# Nanobody design review: a DjlA N-terminal domain protein

A phenylalanine in a loop near the C terminus marks this site on the target, a co-chaperone DjlA N-terminal domain-containing protein from Flavobacteriaceae. Beside it lie a valine and helices bearing isoleucines, glutamines and charged residues. All structures and binding outcomes described here were predicted by computation, and none was measured.

Target sequence: MKFNLAEKIAIVKAIDEVILADGYASQSELIFLSQLMEMLKFDSTLIEEARKTTGNEGLSIIKAMPDDKKKTLIVLLQEMAKADGKVDDNEIELIQQIISYIGVFRD

Starting nanobody (VHH): QVQLQESGGGLVQAGGSLRLSCAASGNVDDNYWFGWYRQAPGKEREFVAGILRGKTNYADSVKGRFTISRDNAKNTVYLQMNSLKPEDTAVYYCAALDLSTGDFYWGQGTQVTVSS

The two are predicted to dock like this:
Amino acid sequence: MKFNLAEKIAIVKAIDEVILADGYASQSELIFLSQLMEMLKFDSTLIEEARKTTGNEGLSIIKAMPDDKKKTLIVLLQEMAKADGKVDDNEIELIQQIISYIGVFRD
Amino acid sequence: QVQLQESGGGLVQAGGSLRLSCAASGNVDDNYWFGWYRQAPGKEREFVAGILRGKTNYADSVKGRFTISRDNAKNTVYLQMNSLKPEDTAVYYCAALDLSTGDFYWGQGTQVTVSS
């Protein structure tokens, strides 16, 4: 397992926060989250735990992750966007928001 | 491997404009996200702007003033900075992310100083 429980909750929180940033989640964004959790083999109950977590707590955990775990998350987001055969504008925008949200990679 | 080289930094008056360039060398394609970050003295590096496949996003502090763009033929990413404020003073870093590998690359940075 590359992600521990706290990391899984934080990842789900970050994506849920990005999806709801303008106060509305589109159907495609909700499908994207569900597909990501299925690919990562995250238990669906993590959504409820994520909603109990503050965005600042989630962000701090993700920023503290080693770069190889952050790389793994990015590659999985890209694989998920490619898996539906066509990357639409909403998925591209969501991926960008996740990249900017999860923080700065440093050498 | 991708190498990034920033240029275009300098000293500018408040209210002025400056355009930063980031030349990318190596094999880049449309699976590369590009972005600009900045770091002011004593502060953490913060996100400024990003571009992926023609779609852009911006930090709230720069929306409406800064524009990121990409010229695929020149393999170059630009940051047009308008209506500059003293609080925009920072070292600006170009960044690239290969979405297929998760590999992340930084440029060396370029200084932008906005005088009042």

Residues are numbered sequentially along each chain, not by an antibody scheme. In the starting model, the binder's CDR1 met target Q78, Q96 and I99, while CDR2 lay along target D89, I92 and Q96. CDR3 reached target K71, I74, Q78, I99 and F105, and the binder's framework residues Y37 and W106 rested against target V104. Every edit was made to the binder, and each mutant was compared with its parent, the best design up to that point.

1. F104→I replaced a CDR3 ring that rested on target F105. The edit was predicted to be tolerated, with no clear gain, and the parent was kept. Isoleucine touched both target V104 and F105, suggesting that a branched hydrocarbon could stand in for the ring.

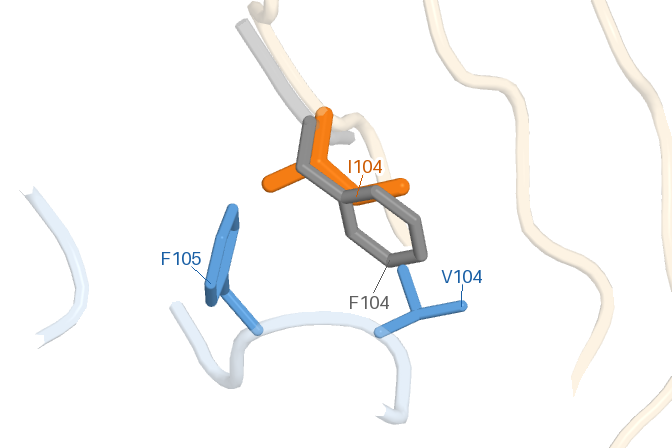
F104→I beside target V104 and F105, with the old side chain gray, the new one orange and target residues blue. Throughout, dashed lines are the polar contacts of just the one model drawn; the text counts only contacts that most of the models share.

2. G50→D put an acid in CDR2, where glycine had only grazed target Q96. It was predicted to impair binding severely and was dropped. No reliable complex emerged, so the cause was uncertain, but there may have been too little room for a side chain.

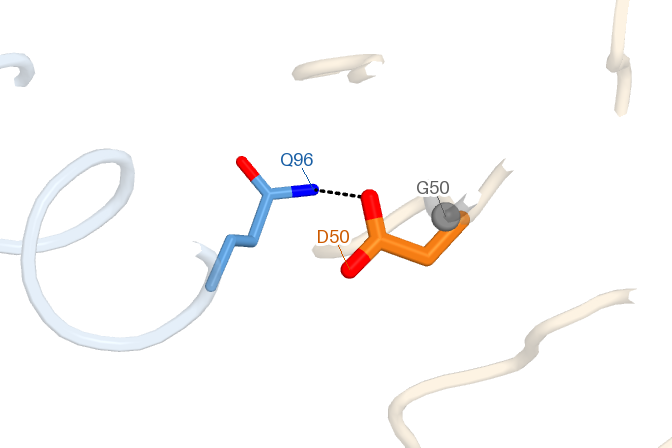
G50→D with target Q96.

3. W33→S removed a CDR1 indole that hydrogen-bonded to target Q96 and lay against Q96 and I99. The result was computed to be highly unfavorable, leaving the parent in place. The mutant could not be placed on the target with confidence. Serine was probably too small to cover the surface that tryptophan had buried.

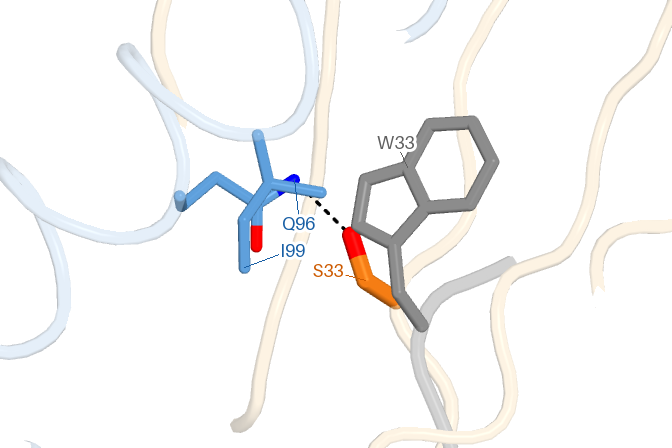
W33→S with target Q96 and I99.

4. G50→R, R53→L and N57→R in CDR2 came together with L97→I in CDR3. In the parent, G50 skimmed target Q96, R53 lay on target I92, N57 on target Q96, and L97 on target I74 and I99. The combination was predicted to be very damaging and was discarded. It gave no dependable binding arrangement. The new arginines may have crowded the target helix, although no single edit could be blamed.

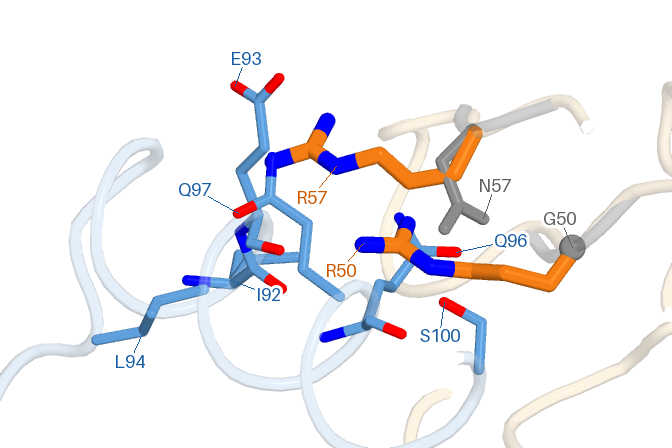
N57→R and G50→R laid onto the parent's pose, near target E93, Q96, Q97 and S100.

5. L52→F in CDR2 accompanied L97→R, L99→W and D103→E in CDR3. Binder L52 had touched target I92 and Q96, L97 target I74 and I99, and L99 target Q78, while D103 formed a salt bridge with target K71. Predicted binding was greatly impaired, and the parent stayed. No convincing complex was found. A charge among isoleucines or excess bulk at binder position 99 were plausible causes, but their effects could not be separated.

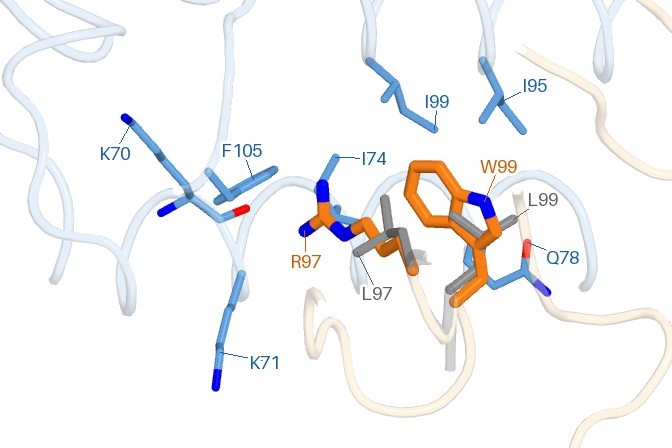
L99→W and L97→R laid onto the parent's pose, near target K71, I74, Q78, I99 and F105.

6. F104→Y added a hydroxyl to the CDR3 ring lying on target F105. This was predicted to improve binding, and the mutant became the parent. Tyrosine kept the F105 contact, reached target D67 and R106, and hydrogen-bonded to D67 and the R106 backbone. Elsewhere, binder W33 gained contact with target F105, and binder K55 with target E93. The hydroxyl probably helped by adding polar anchoring without giving up the ring's packing.

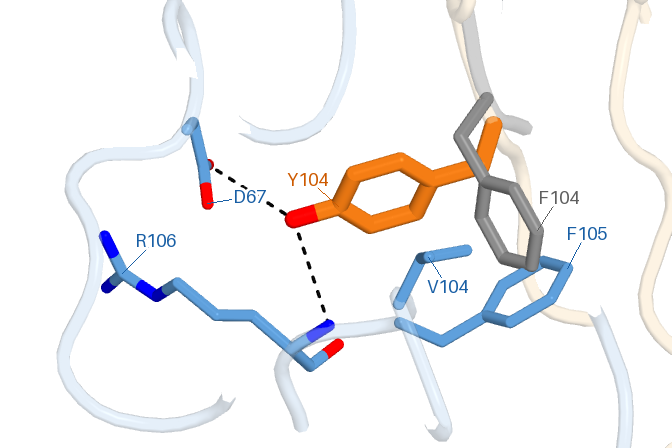
F104→Y with target D67, V104, F105 and R106.

7. W33→Y, R53→I, L99→T and Y104→S spanned all three CDRs. Binder W33 had contacted target Q96, I99 and F105, R53 target I92, L99 target Q78, and Y104 target D67, F105 and R106. The set was computed to be favorable, and all four edits were carried forward. Y33 lay on target I99 and V104 and hydrogen-bonded to S100, while I53 stayed on target I92. T99 touched target I74 and hydrogen-bonded to Q78. S104 kept contact with target F105 but gave up the tyrosine's bonds. Binder Y37 gained a hydrogen bond to the target V104 backbone, whereas CDR2 lost hydrogen bonds to target Q96 and S100, and binder R45 came near the like charge of target R106. A better fit against the target loop may have outweighed these costs, but the gain belonged to the edits as a group.

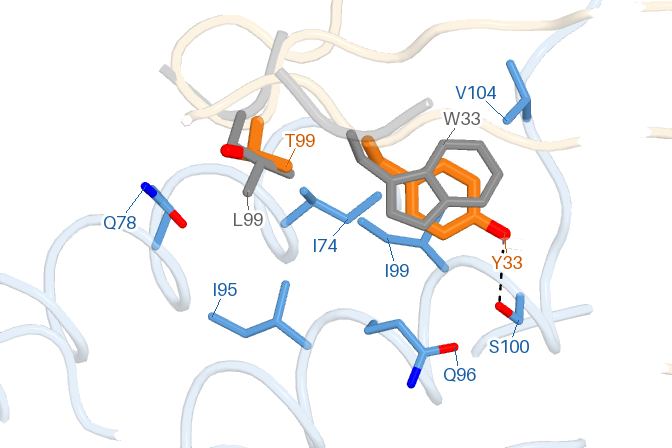
W33→Y and L99→T with target I74, Q78, Q96, I99, S100 and V104.

8. D29→T removed a CDR1 charge that had no stable contact with the target. The change was computed to be neutral and was not retained. Threonine found no lasting partner either, as might be expected for a position outside the interface.

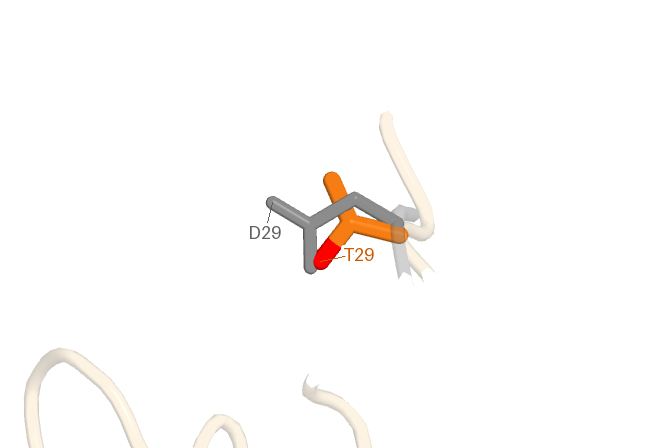
D29→T, with no target residue close enough to be drawn.

9. S104→K placed a long, positive side chain where the CDR3 serine touched target F105. It was predicted to be strongly damaging, so serine stayed. Lysine formed a salt bridge with target D67 and hydrogen bonds to the backbone of target V104 and R106. However, binder Y33 and Y37 lost their hold on target V104, including the Y37 hydrogen bond. The new polar contacts apparently came at the cost of a more valuable arrangement on the loop.

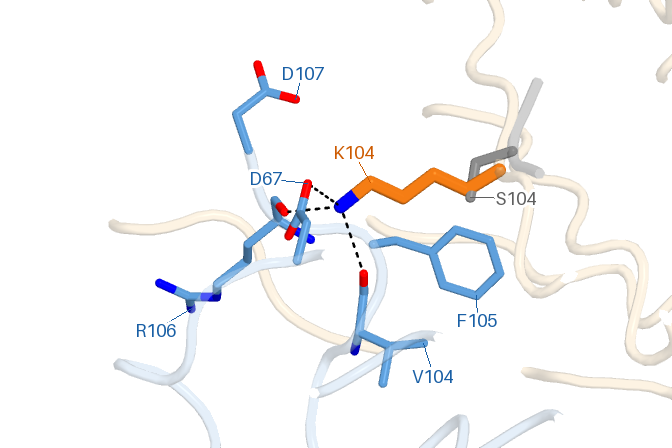
S104→K with target D67, V104, F105, R106 and D107.

10. G102→Q added a side chain to a CDR3 glycine that lightly brushed target K71, V75 and F105. The edit was predicted to impair binding sharply and was set aside. Glutamine settled against target I74 and V75, but binder N31 lost its hydrogen bond to target Q78, and binder Y37 came away from target V104. Making room for the side chain probably shifted the binder.

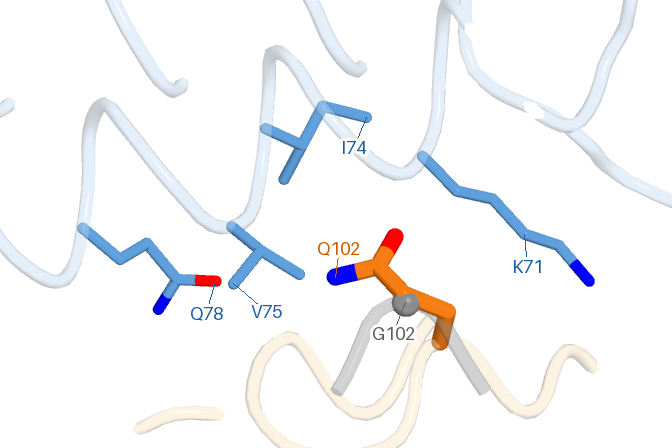
G102→Q with target K71, I74, V75 and Q78.

11. L97→I, now alone, altered a CDR3 leucine that in this parent nestled among target I74, V104 and F105. It was computed to be unfavorable, and leucine was kept. Isoleucine touched only target I74, and the bond from binder Y37 to the target V104 backbone disappeared. Branching closer to the main chain seemed to cost the reach needed to join helix and loop.

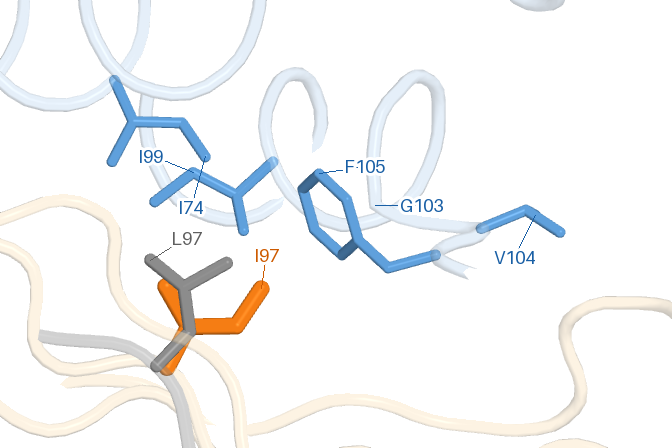
L97→I with target I74, I99, G103, V104 and F105.

12. L52→Y enlarged a CDR2 residue lying on target I92, I95 and Q96. Predicted to be advantageous, this mutant became the new parent. Tyrosine touched the same residues, while binder Y37 gained contact with target G103 and binder K55 lost contact with target E93. The ring may have covered the helix more fully, although the contacts alone did not explain the gain.

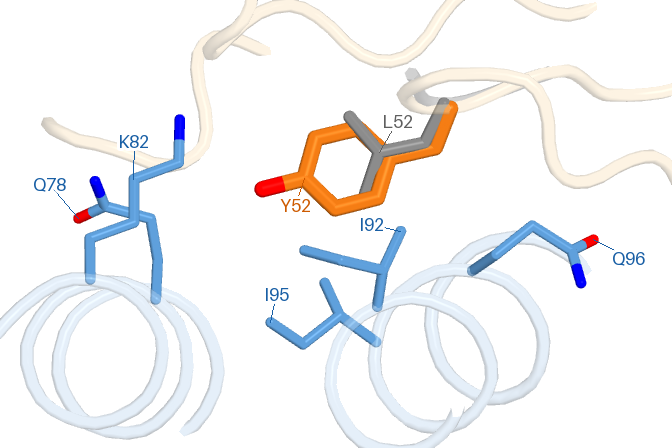
L52→Y with target Q78, K82, I92, I95 and Q96.

13. T99→L restored the original CDR3 residue where threonine sat against target I74 and Q78. The reversal was predicted to impair binding greatly, and threonine remained. Leucine had the same neighbors, but binder Y33 left target V104, and binder Y37 lost both target G103 and its bond to the V104 backbone. This isolated a preference for threonine in this parent, perhaps because the larger leucine changed how the binder sat.

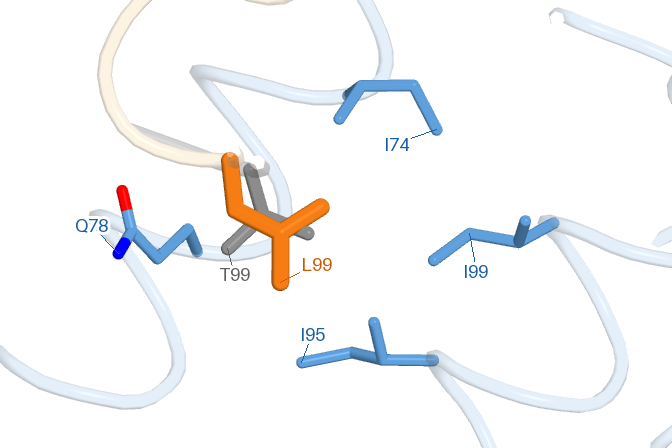
T99→L with target I74, Q78, I95 and I99.

14. D30→E lengthened a CDR1 acid that scarcely reached target K82. It was predicted to be tolerated but brought no clear benefit, so the parent was unchanged. Glutamate did form a salt bridge with target K82. At the rim of an interface, competition from water and the cost of ordering flexible side chains may cancel such a gain.

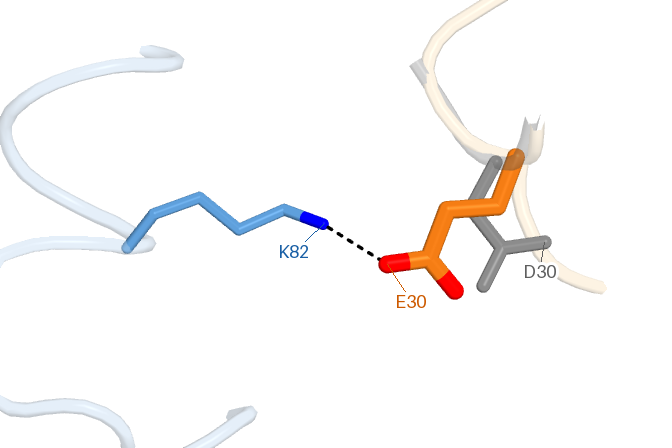
D30→E with target K82.

15. N31→I substituted a hydrocarbon for the CDR1 amide that hydrogen-bonded to target Q78 and K82. The computed effect was very unfavorable, and the edit was rejected. Isoleucine made no steady contact, and the hydrogen bonds from binder Y33 to target S100 and from binder Y37 to target V104 also vanished. Binder Y52 and T99 picked up bonds to target Q78, apparently without replacing the anchoring that asparagine had provided.

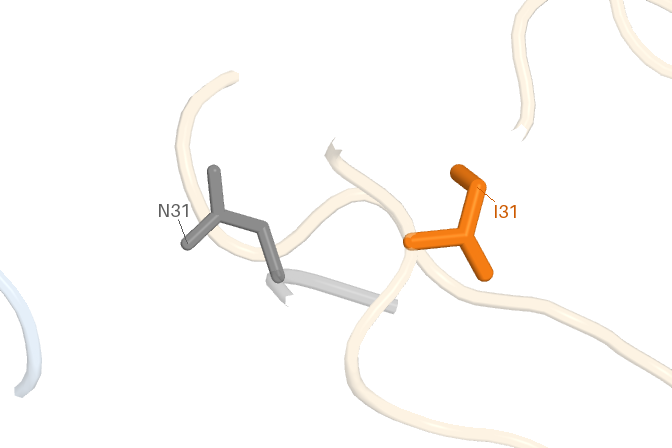
N31→I with the old binder laid onto the new pose and no target residue close enough to be drawn.

16. G102→K put a positive side chain on the CDR3 glycine that skirted target K71, V75 and F105. This was predicted to be severely damaging, and glycine stayed. Lysine touched target K71, I74 and V75 and hydrogen-bonded to Q78. Meanwhile, binder N31 lost its bonds to target Q78 and K82, and binder Y37 its bond to target V104. Since neutral glutamine had behaved similarly, bulk was a likelier cause than charge.

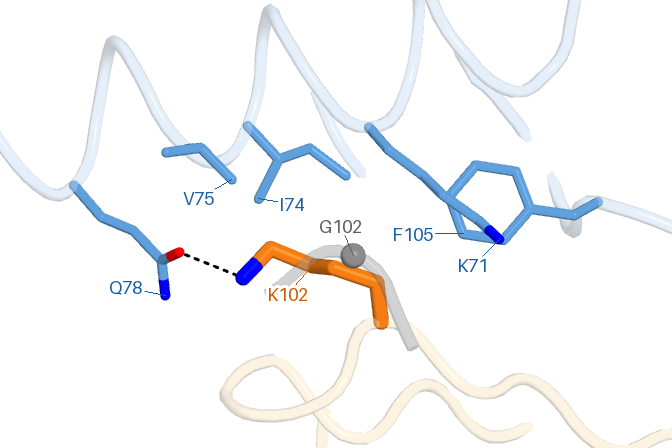
G102→K with target K71, I74, V75, Q78 and F105.

17. G50→Y introduced a ring at the CDR2 glycine that lay just within reach of target Q96 and S100. It was computed to be strongly unfavorable and was not adopted. No trustworthy complex resulted. Together with the aspartate mutant, this suggested that the target helix passed too close to admit a sizable side chain.

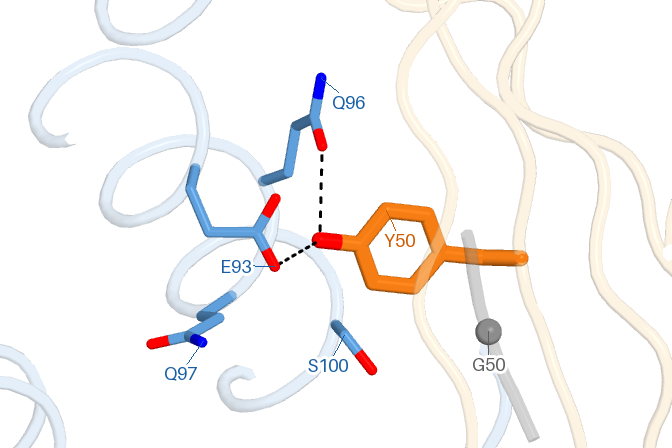
G50→Y with target E93, Q96, Q97 and S100.

18. Y52→V shortened the CDR2 residue covering target I92, I95 and Q96. Predicted binding fell steeply, so tyrosine was retained. The mutant had no well-defined position on the target. Valine was probably too short to reach a surface that leucine had covered adequately and tyrosine better.

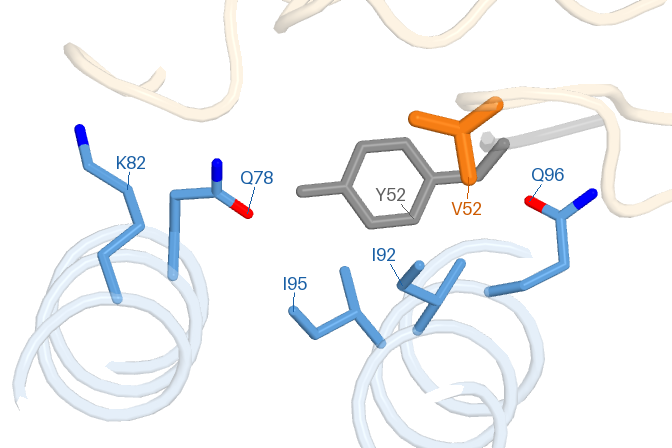
Y52→V with target Q78, K82, I92, I95 and Q96.

19. Y33→V exchanged the CDR1 ring that lay on target I99 and V104 and hydrogen-bonded to S100. The edit was predicted to be highly damaging, and the parent stood. Valine reached only target I99, and binder S104 lost its hydrogen bond to the target F105 backbone. As with serine earlier, a small side chain seemed unable to span the space filled by tryptophan or tyrosine.

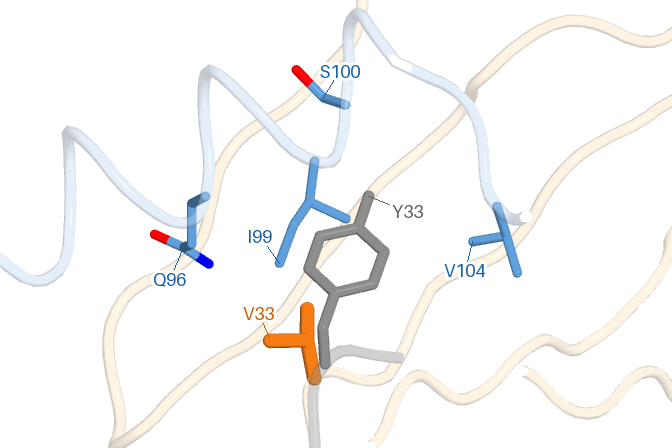
Y33→V with target Q96, I99, S100 and V104.

The best design overall was mutant 12, which differed from the start by W33→Y, L52→Y, R53→I, L99→T and F104→S. It was predicted to bind far better than the starting nanobody, and its interface was modelled with confidence.

Final sequence: QVQLQESGGGLVQAGGSLRLSCAASGNVDDNYYFGWYRQAPGKEREFVAGIYIGKTNYADSVKGRFTISRDNAKNTVYLQMNSLKPEDTAVYYCAALDTSTGDSYWGQGTQVTVSS

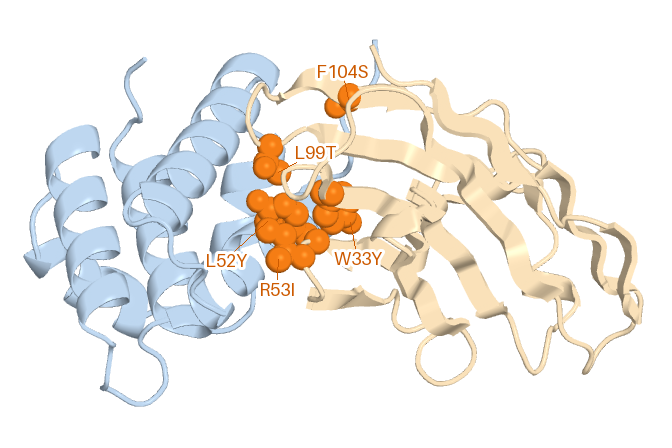
The whole final complex, with the target pale blue, the binder pale orange and the side chains that differ from the start as orange spheres.

Against this target, the predictions favored large aromatic side chains at binder positions 33 and 52. Y33 spanned target I99, S100 and V104, and Y52 covered target I92, I95 and Q96. They also favored leucine at binder position 97 to link target I74 with V104 and F105, a compact threonine at binder position 99, and asparagine at binder position 31 to hydrogen-bond with target Q78 and K82. Binder position 104 accepted varied residues, with tyrosine preferred to phenylalanine and serine present in the best design, although neither the change to serine nor R53→I was tested alone.

The binder's framework also carried part of the modelled interface, with Y37 and W106 holding the target loop at V104 and F105. Neither was edited, but loss of the Y37 bond to the target backbone repeatedly accompanied weaker predicted binding. The predictions argued against replacing binder G50 or G102, placing small residues at binder positions 33 or 52, or putting lysine at binder position 104. New salt bridges at the rim brought no computed advantage, and the best design instead kept a close fit across both the target's helices and its loop.